# A nanobody on the helical face of a mitochondrial hinge protein

The starting design is a 118-residue nanobody that lays its three CDR loops and part of its framework against a mostly helical surface. Its target is a putative mitochondrial hinge protein from Metakinetoplastina. All structures and binding changes described here are computed, and none has been checked by measurement.

Target sequence: MADEEPRDIKLDLEKDCLANNCQHKVLAYSACLERIKDIPSEKEPHCYHQYFDIVHCVDVCVDPKLWPTLV

Starting design: QVQLVESGGGLVQPGGSLRLSCAASGFTISNDAMIWVRQAPGKGPEWIAYILGSVTEYRDDSTKGRFTISRDNAKNTLYLQMTSLKPEDTALYYCARRKFPQFLLEYRGPGTQVTVSS

Predicted starting complex, target first:
């Protein structure tokens, strides 16, 4: 078997959660970015709600999976 | 090197107030996604409020009515003003940062304990 590099368990879980549990939030963020694409910058459009929805989804997904690896 | 250090926690009676501070170094907080999170023993992390640019959001109306997130860009410091504290607010409170628009690689402080007990 080829040797594996050392793993950052938390980062691995974050990637896994983003890819497998939170993609619908990523799609919503992408859709928001498309919606505001043509809005003038002086109106200060943003998609921060959708951005933080992703962050929260990842944190909630990671937490219960991380606890077993720390025990 | 990114560093976050919380302070201002302590023991307080129900109905009391506390102001938490999160001193940041190694990055400019006005440019990044900043969030207050709390975690009680045996429970998952619970986000409270975030600030990015001029936008703030709170987890729910109850939080918005009692807690206020703010920052002082000159001091590179994030704040959480808490009022009408309840025993269920007892938790470790920490601030966290991500380099917007990245979703991963959380930096967080060690937290400050808030204990609400009569």
């Amino acid at each position: 078997m080829a040797d594996e590099e050392p793993r950052d368990i938390k980062l691995d879980l974050e990637k896994d959660c983003l890819a497998n549990n939170c993609q619908h939030k990523v799609l919503a963020y992408s859709a928001c970015l498309e919606r505001i694409k043509d809005i003038p910058s002086e109106k200060e459009p943003h998609c921060y709600h959708q951005y933080f929805d992703i962050v929260h989804c990842v944190d909630v997904c990671v937490d219960p999976k991380l606890w077993p690896t720390l025990v | 090197q990114v560093q976050l250090v919380e302070s201002g926690g302590g023991l307080v009676q129900p109905g009391g107030s506390l102001r938490l501070s999160c001193a940041a170094s190694g990055f400019t907080i006005s440019n990044d996604a900043m969030i207050w999170v709390r975690q009680a023993p045996g429970k998952g992390p619970e986000w409270i409020a975030y600030i990015l640019g001029s936008v703030t959001e709170y987890r729910d109306d109850s939080t918005k009515g009692r807690f206020t997130i703010s920052r002082d860009n000159a001091k590179n410091t994030l704040y959480l003003q808490m009022t009408s504290l309840k025993p269920e607010d007892t938790a470790l409170y920490y601030c966290a940062r991500r380099k917007f628009p990245q979703f991963l690689l959380e930096y967080r402080g060690p937290g400050t304990q808030v204990t609400v007990s009569s």

Numbering is sequential along each chain, with no antibody scheme applied. Target residues are labelled as such, and all others are the binder's.

In CDR3, F103 nestles among target L18, Y29, Y51 and I54, while L104 and L105 cover target L11. R98 forms a salt bridge with target D59, and E106 forms one with target K10. A33, Y50, L52 and F100 gather around the aromatic patch of target Y48, Y51 and F52.

## CDR3 and its charged surroundings

With the start as the baseline, R98N, F100L and F103L are predicted to lower affinity sharply. The mutant has no reliable pose. Asparagine cannot keep the salt bridge to target D59, and leucines probably match the target's tyrosines less well than phenylalanine rings do.

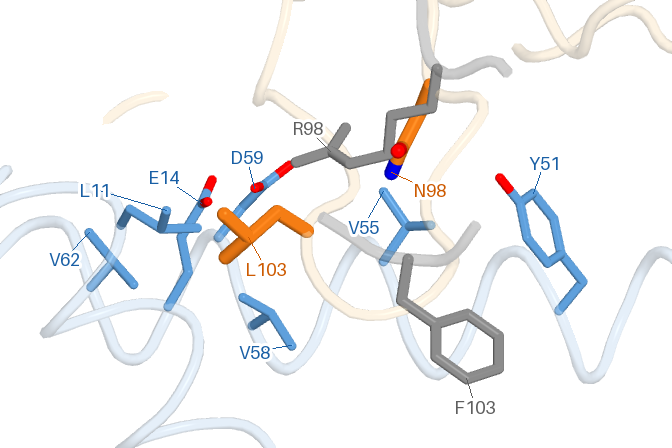
F103L and R98N, laid onto the earlier pose near target Y51, V55 and D59, with old side chains gray, new ones orange and target residues blue. Only one of the repeated predictions is pictured each time, with dashes for its possible hydrogen bonds; only those that persist from model to model count as bonds in the text.

M34T, L52I and E106G improve predicted binding. E106 pairs with target K10 but also sits near the negative target D59, so glycine may relieve a repulsion that outweighs the salt bridge. I52 keeps target Y48 and loses target F52, which T34 now grazes, while Y50 gains contact with target H49. No swap can take sole credit, and all three carry forward.

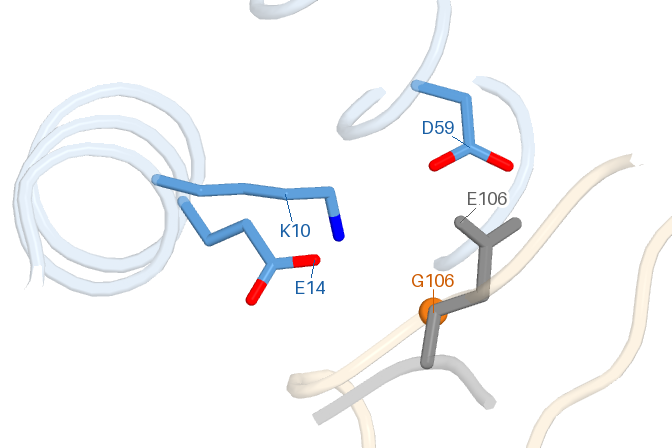
E106G beside target K10, E14 and D59.

T34I, E57S and R98L in the binding loops are expected to strongly disfavor binding. No dependable pose emerges. In the best design so far, E57 hydrogen-bonds to target H49, which serine may be too short to reach. Leucine at 98 has no charge to offer target D59.

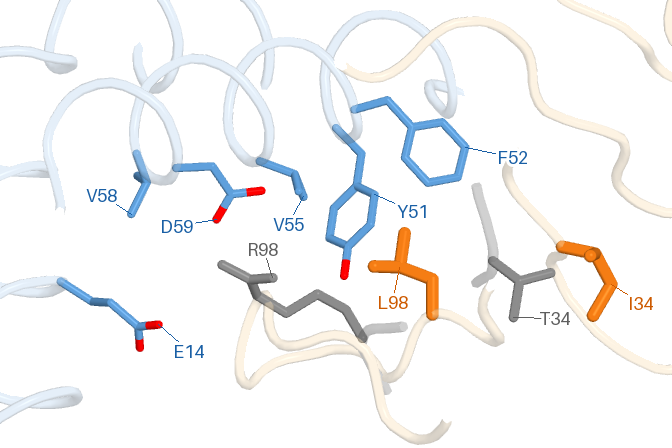
R98L and T34I near target F52, V55 and D59.

## The CDR2 edge and the CDR3 tip

Relative to the best design so far, V55N, F103W and L105V seem to disfavor complex formation in the model. N55 gains a hydrogen bond to target H46, and W103 keeps the phenylalanine's partners. V105 retains the backbone hydrogen bond to target E14 but loses target L11, and Y50 no longer rests against target H49. The lost packing may outweigh the new bond.

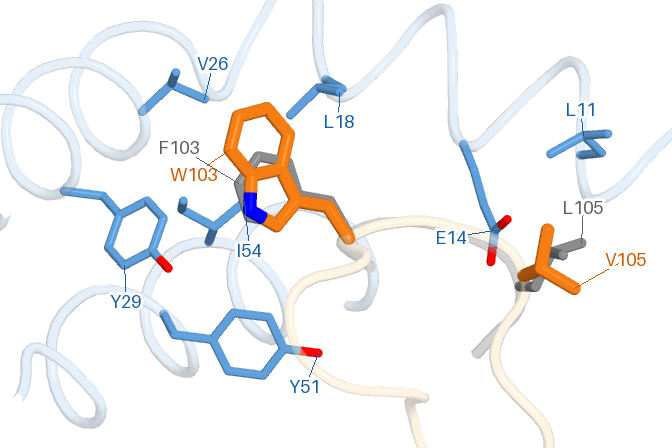
F103W and L105V among target L11, L18, Y29 and Y51.

Against the same baseline, E57T, K99Q and P101Q greatly lower predicted affinity. The binder cannot be placed with confidence. K99 and P101 only brush the target, so the cost may lie in loop shape or in the bond from position 57 to target H49.

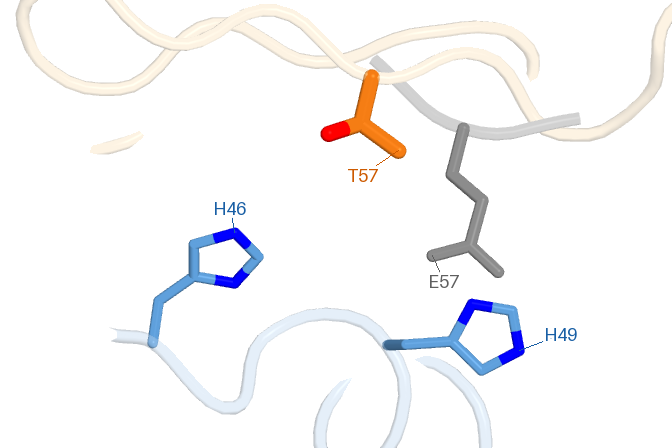
E57T beside target H46 and H49.

E57D, P101G and L104V weaken modelled binding severely, leaving the pose uncertain. L104 lies along target L11, E14 and K15, a stretch valine may not span. Aspartate shortens the reach toward target H49, and glycine probably loosens the loop.

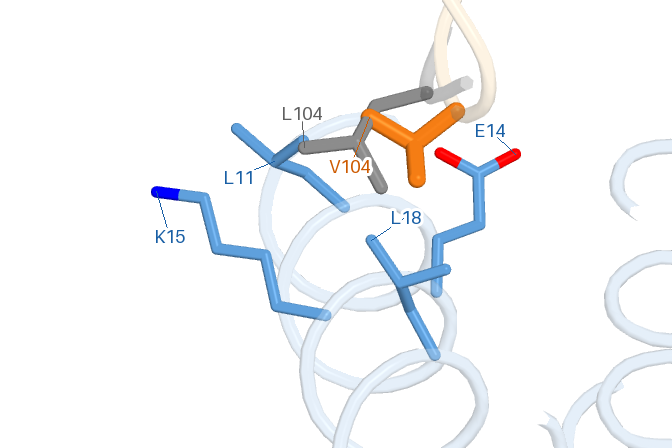
L104V facing target L11, E14, K15 and L18.

Y50F, E57K and L105I at the interface are predicted to disfavor binding heavily. F50 keeps target F52 but lacks the hydroxyl that bonds to the backbone of target H49, and K57 hardly reaches that histidine. I105 loses target L11 and the backbone bond to target E14. The whole pose shifts, so some losses may be indirect.

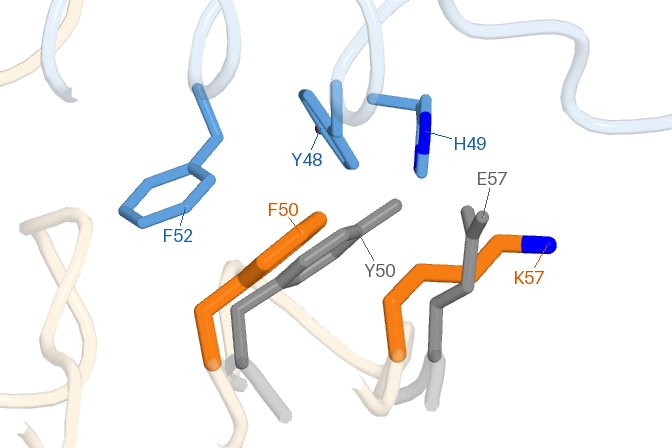
Y50F and E57K near target Y48, H49 and F52.

Compared with the best design so far, V55Y, E57R and L105W appear to make the computed complex far less favorable. Without a trustworthy pose, crowding is only a guess: larger side chains must fit beside target H46, H49 and L11, and position 57 also reverses charge.

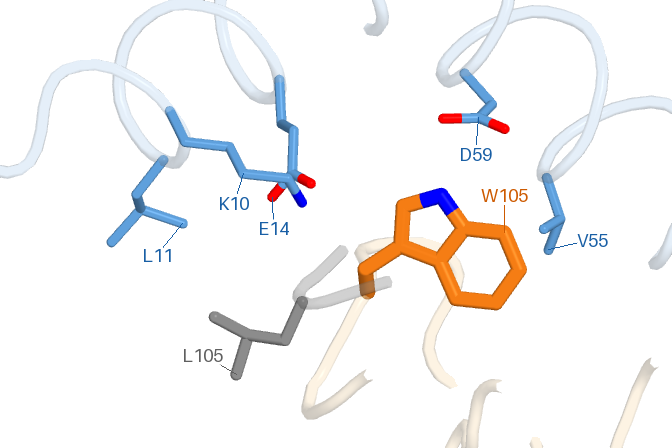
L105W near target K10, L11 and E14.

From the same baseline, P101W, L104Y and L105K are expected to cut affinity steeply. The new contacts are unresolved. Both leucines cover target L11, a nonpolar surface that may poorly suit a bulky phenol and a charged lysine.

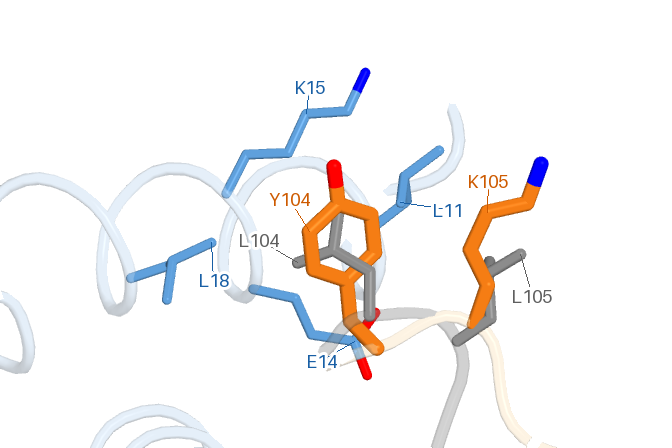
L104Y and L105K beside target L11, E14, K15 and L18.

## The aromatic patch and the neighboring helix

A33E, E57D and L104V greatly weaken predicted binding, and no clear pose results. A33 rests against target F52, where glutamate risks burying an unpaired charge. The other two swaps also appeared together in an earlier poor mutant, so A33E need not be the cause.

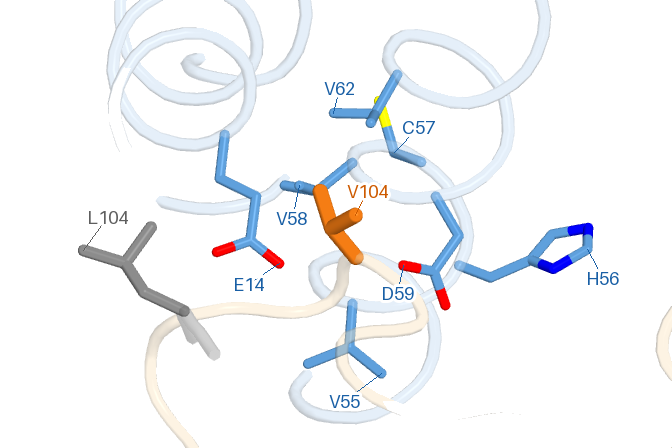
L104V laid onto the earlier pose, with target E14, V55, V58 and D59.

I52L, P101G and G106E within the loops are computed to strongly disfavor binding. The binder's placement is uncertain. Two swaps merely restore starting residues, which casts suspicion on losing proline's rigidity, although glutamate may also renew the repulsion with target D59.

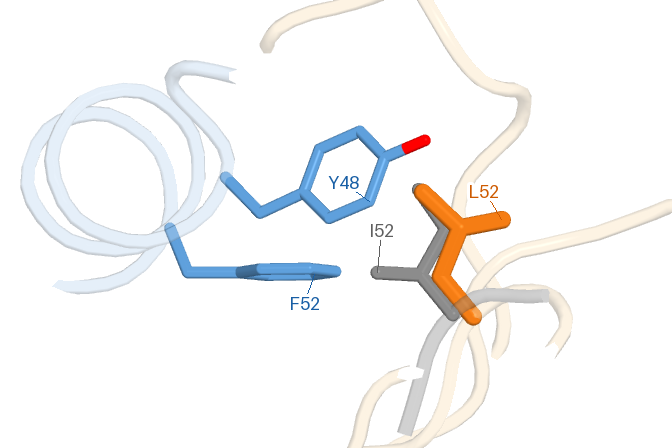
I52L beside target Y48 and F52.

Relative to the best design so far, T34S, E57D and G106E seem to hinder modelled complex formation severely. D57 still bonds to target H49, but S34 loses its light touch on target F52. E106 again approaches target D59, now without a compensating bridge to target K10. P45 loses target H56 and V60, and gains at W47 and L104 apparently fall short.

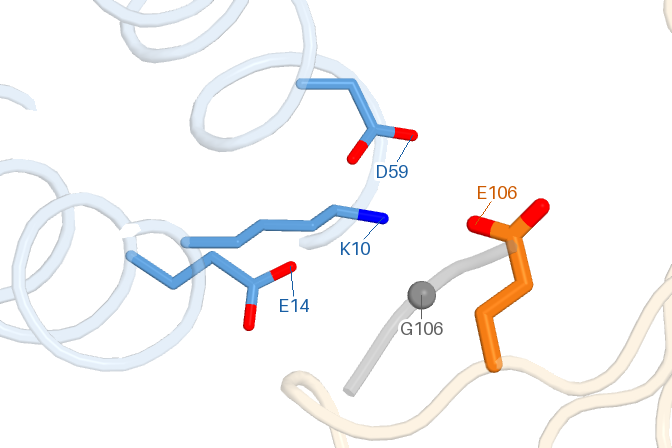
G106E among target K10, E14 and D59.

Against that baseline, A33F, Y50V and L104K lower expected affinity sharply, with no settled pose. Valine removes the ring and hydroxyl that engage target Y48, H49 and F52. Lysine brings charge to a leucine's site near target K15, and F33 may crowd the aromatic patch.

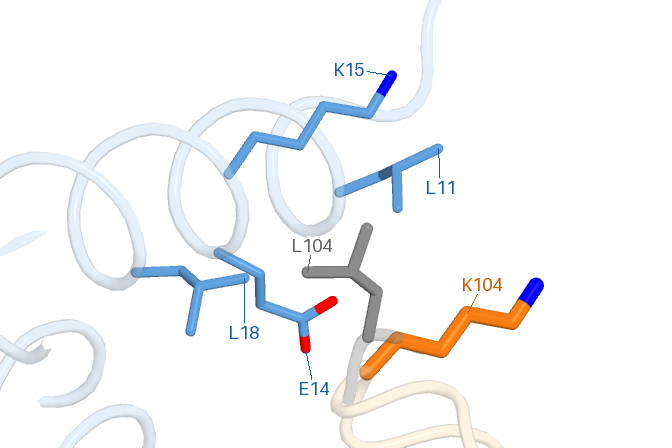
L104K facing target L11, E14, K15 and L18.

I35M, R98L and Q102F weaken computed binding drastically. The model offers no firm arrangement, but leucine again rules out the bridge to target D59. The other swaps could disturb I35's contact with target F52 and Q102's backbone bond to target Y51.

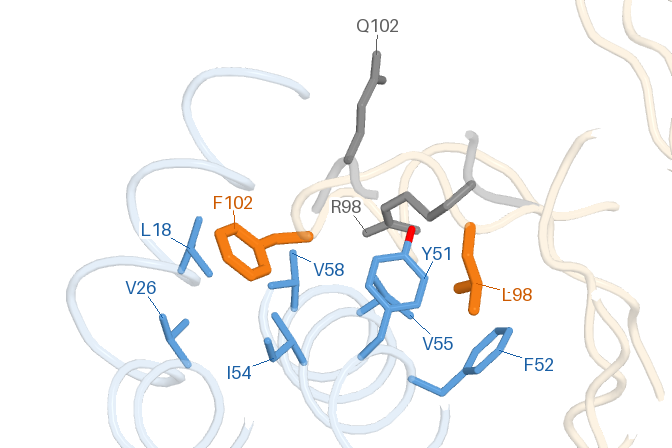
R98L and Q102F laid onto the earlier pose, near target Y51, F52 and V55.

I52V, F100N and L104G in the binding region are predicted to disfavor binding by a wide margin. Though the pose is undetermined, each swap removes nonpolar surface, from beside target Y48 and Y51 or from the helix bearing target L11. Poorer burial is a plausible cause.

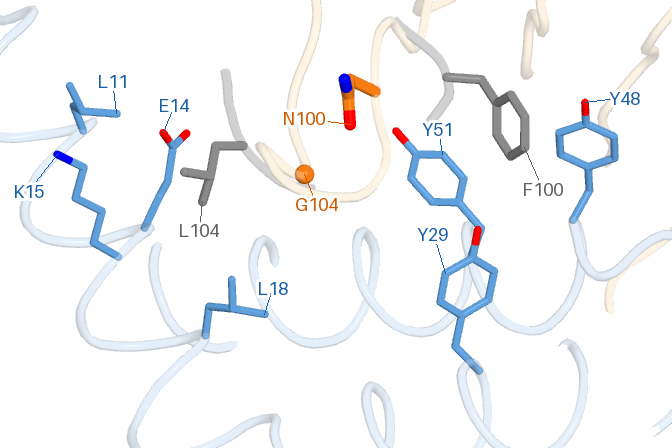
L104G and F100N with target L11, L18, Y48 and Y51.

Compared with the best design so far, A33L, I52L and L105G seem to favor complex formation in the model. Where alanine meets only target F52, L33 also reaches target Y51 and V55, and L52 adds target Y51. G105 gives up target L11 but keeps its bond to target E14, which needs no side chain. K99 gains a backbone bond to target Y51 and L104 reaches target L18, though P45 loses its bond to target H56. Fuller coverage of the aromatic patch may explain the gain, and all three swaps carry forward.

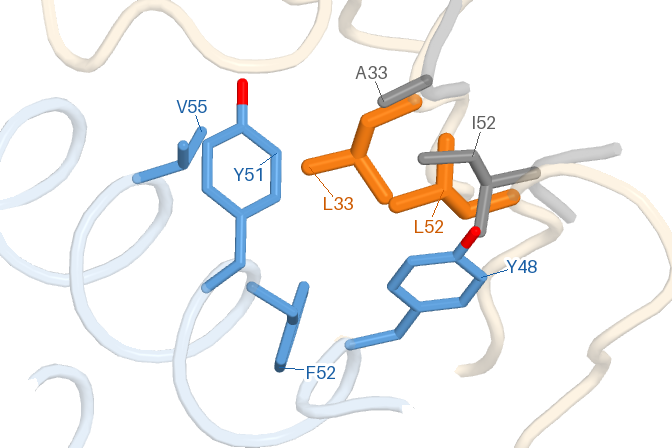
A33L and I52L against target Y48, Y51, F52 and V55.

With this new baseline, L33F, E57R and P101M greatly lower predicted affinity. M101 gains contact with target Y29, Y48 and Y51, yet K99 and F100 lose their hold on target Y51. F33 misses target V55, and R57 touches target H49 without hydrogen-bonding. New contacts at one position may come at its neighbors' expense.

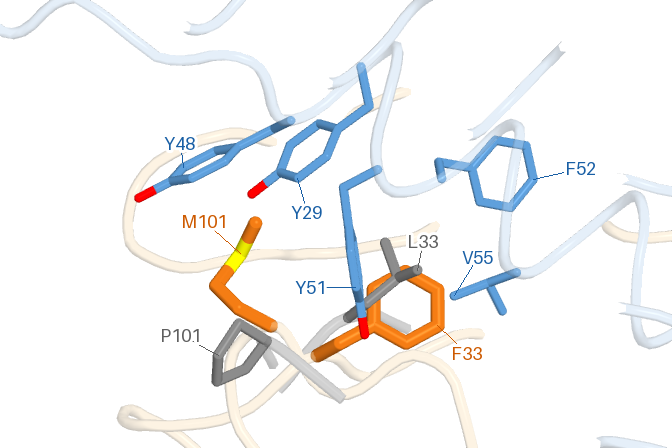
L33F and P101M among target Y29, Y48, Y51 and F52.

R98N, L104N and G105Y are expected to weaken binding severely, and yield no credible pose. R98 by now bridges both target E14 and D59, which neutral asparagine cannot do. N104 puts a polar amide where leucine covers target L11 and L18.

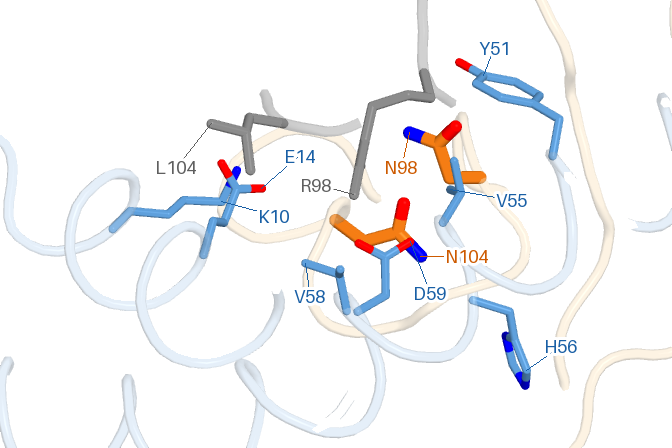
R98N and L104N laid onto the earlier pose, near target E14, V55 and D59.

L52H, P101V and L104N in the loops strongly disfavor predicted binding. The geometry is again unresolved, but two leucines that cover nonpolar target surface become more polar, and CDR3 loses its proline. Any of these could contribute.

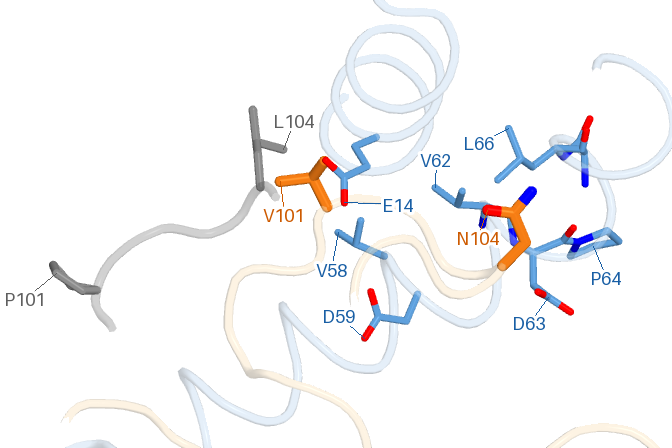
L104N and P101V laid onto the earlier pose, with target V58, D59, V62 and D63.

## The whole interface

The best design overall carries A33L, M34T, L105G and E106G, with position 52 back at leucine. It is predicted to bind far better than the start, and its interface is modelled with moderate confidence.

Final design: QVQLVESGGGLVQPGGSLRLSCAASGFTISNDLTIWVRQAPGKGPEWIAYILGSVTEYRDDSTKGRFTISRDNAKNTLYLQMTSLKPEDTALYYCARRKFPQFLGGYRGPGTQVTVSS

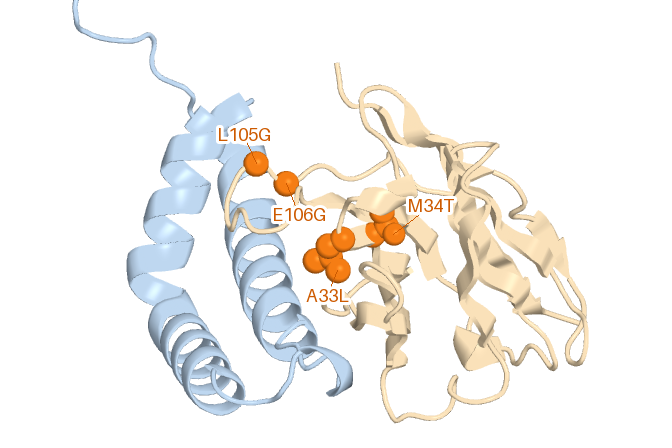
The final complex, with the target pale blue, the binder pale orange and side chains that differ from the start as orange spheres.

Because swaps always come in groups, preferences at single positions remain inferences. The predictions favor nonpolar coverage of target Y48, Y51 and F52 by L33, L52, F100 and F103, with L104 along target L11 and L18. Around this core, they favor arginine at 98 for target E14 and D59, and tyrosine at 50 and glutamate at 57 for hydrogen bonds to target H49. Proline suits 101, perhaps by shaping the loop, while glycines at 105 and 106 bond through the backbone alone.

The predictions argue against an acid at 106 near target D59, a neutral residue at 98, phenylalanine or glutamate at 33, and shorter or more polar side chains at 104.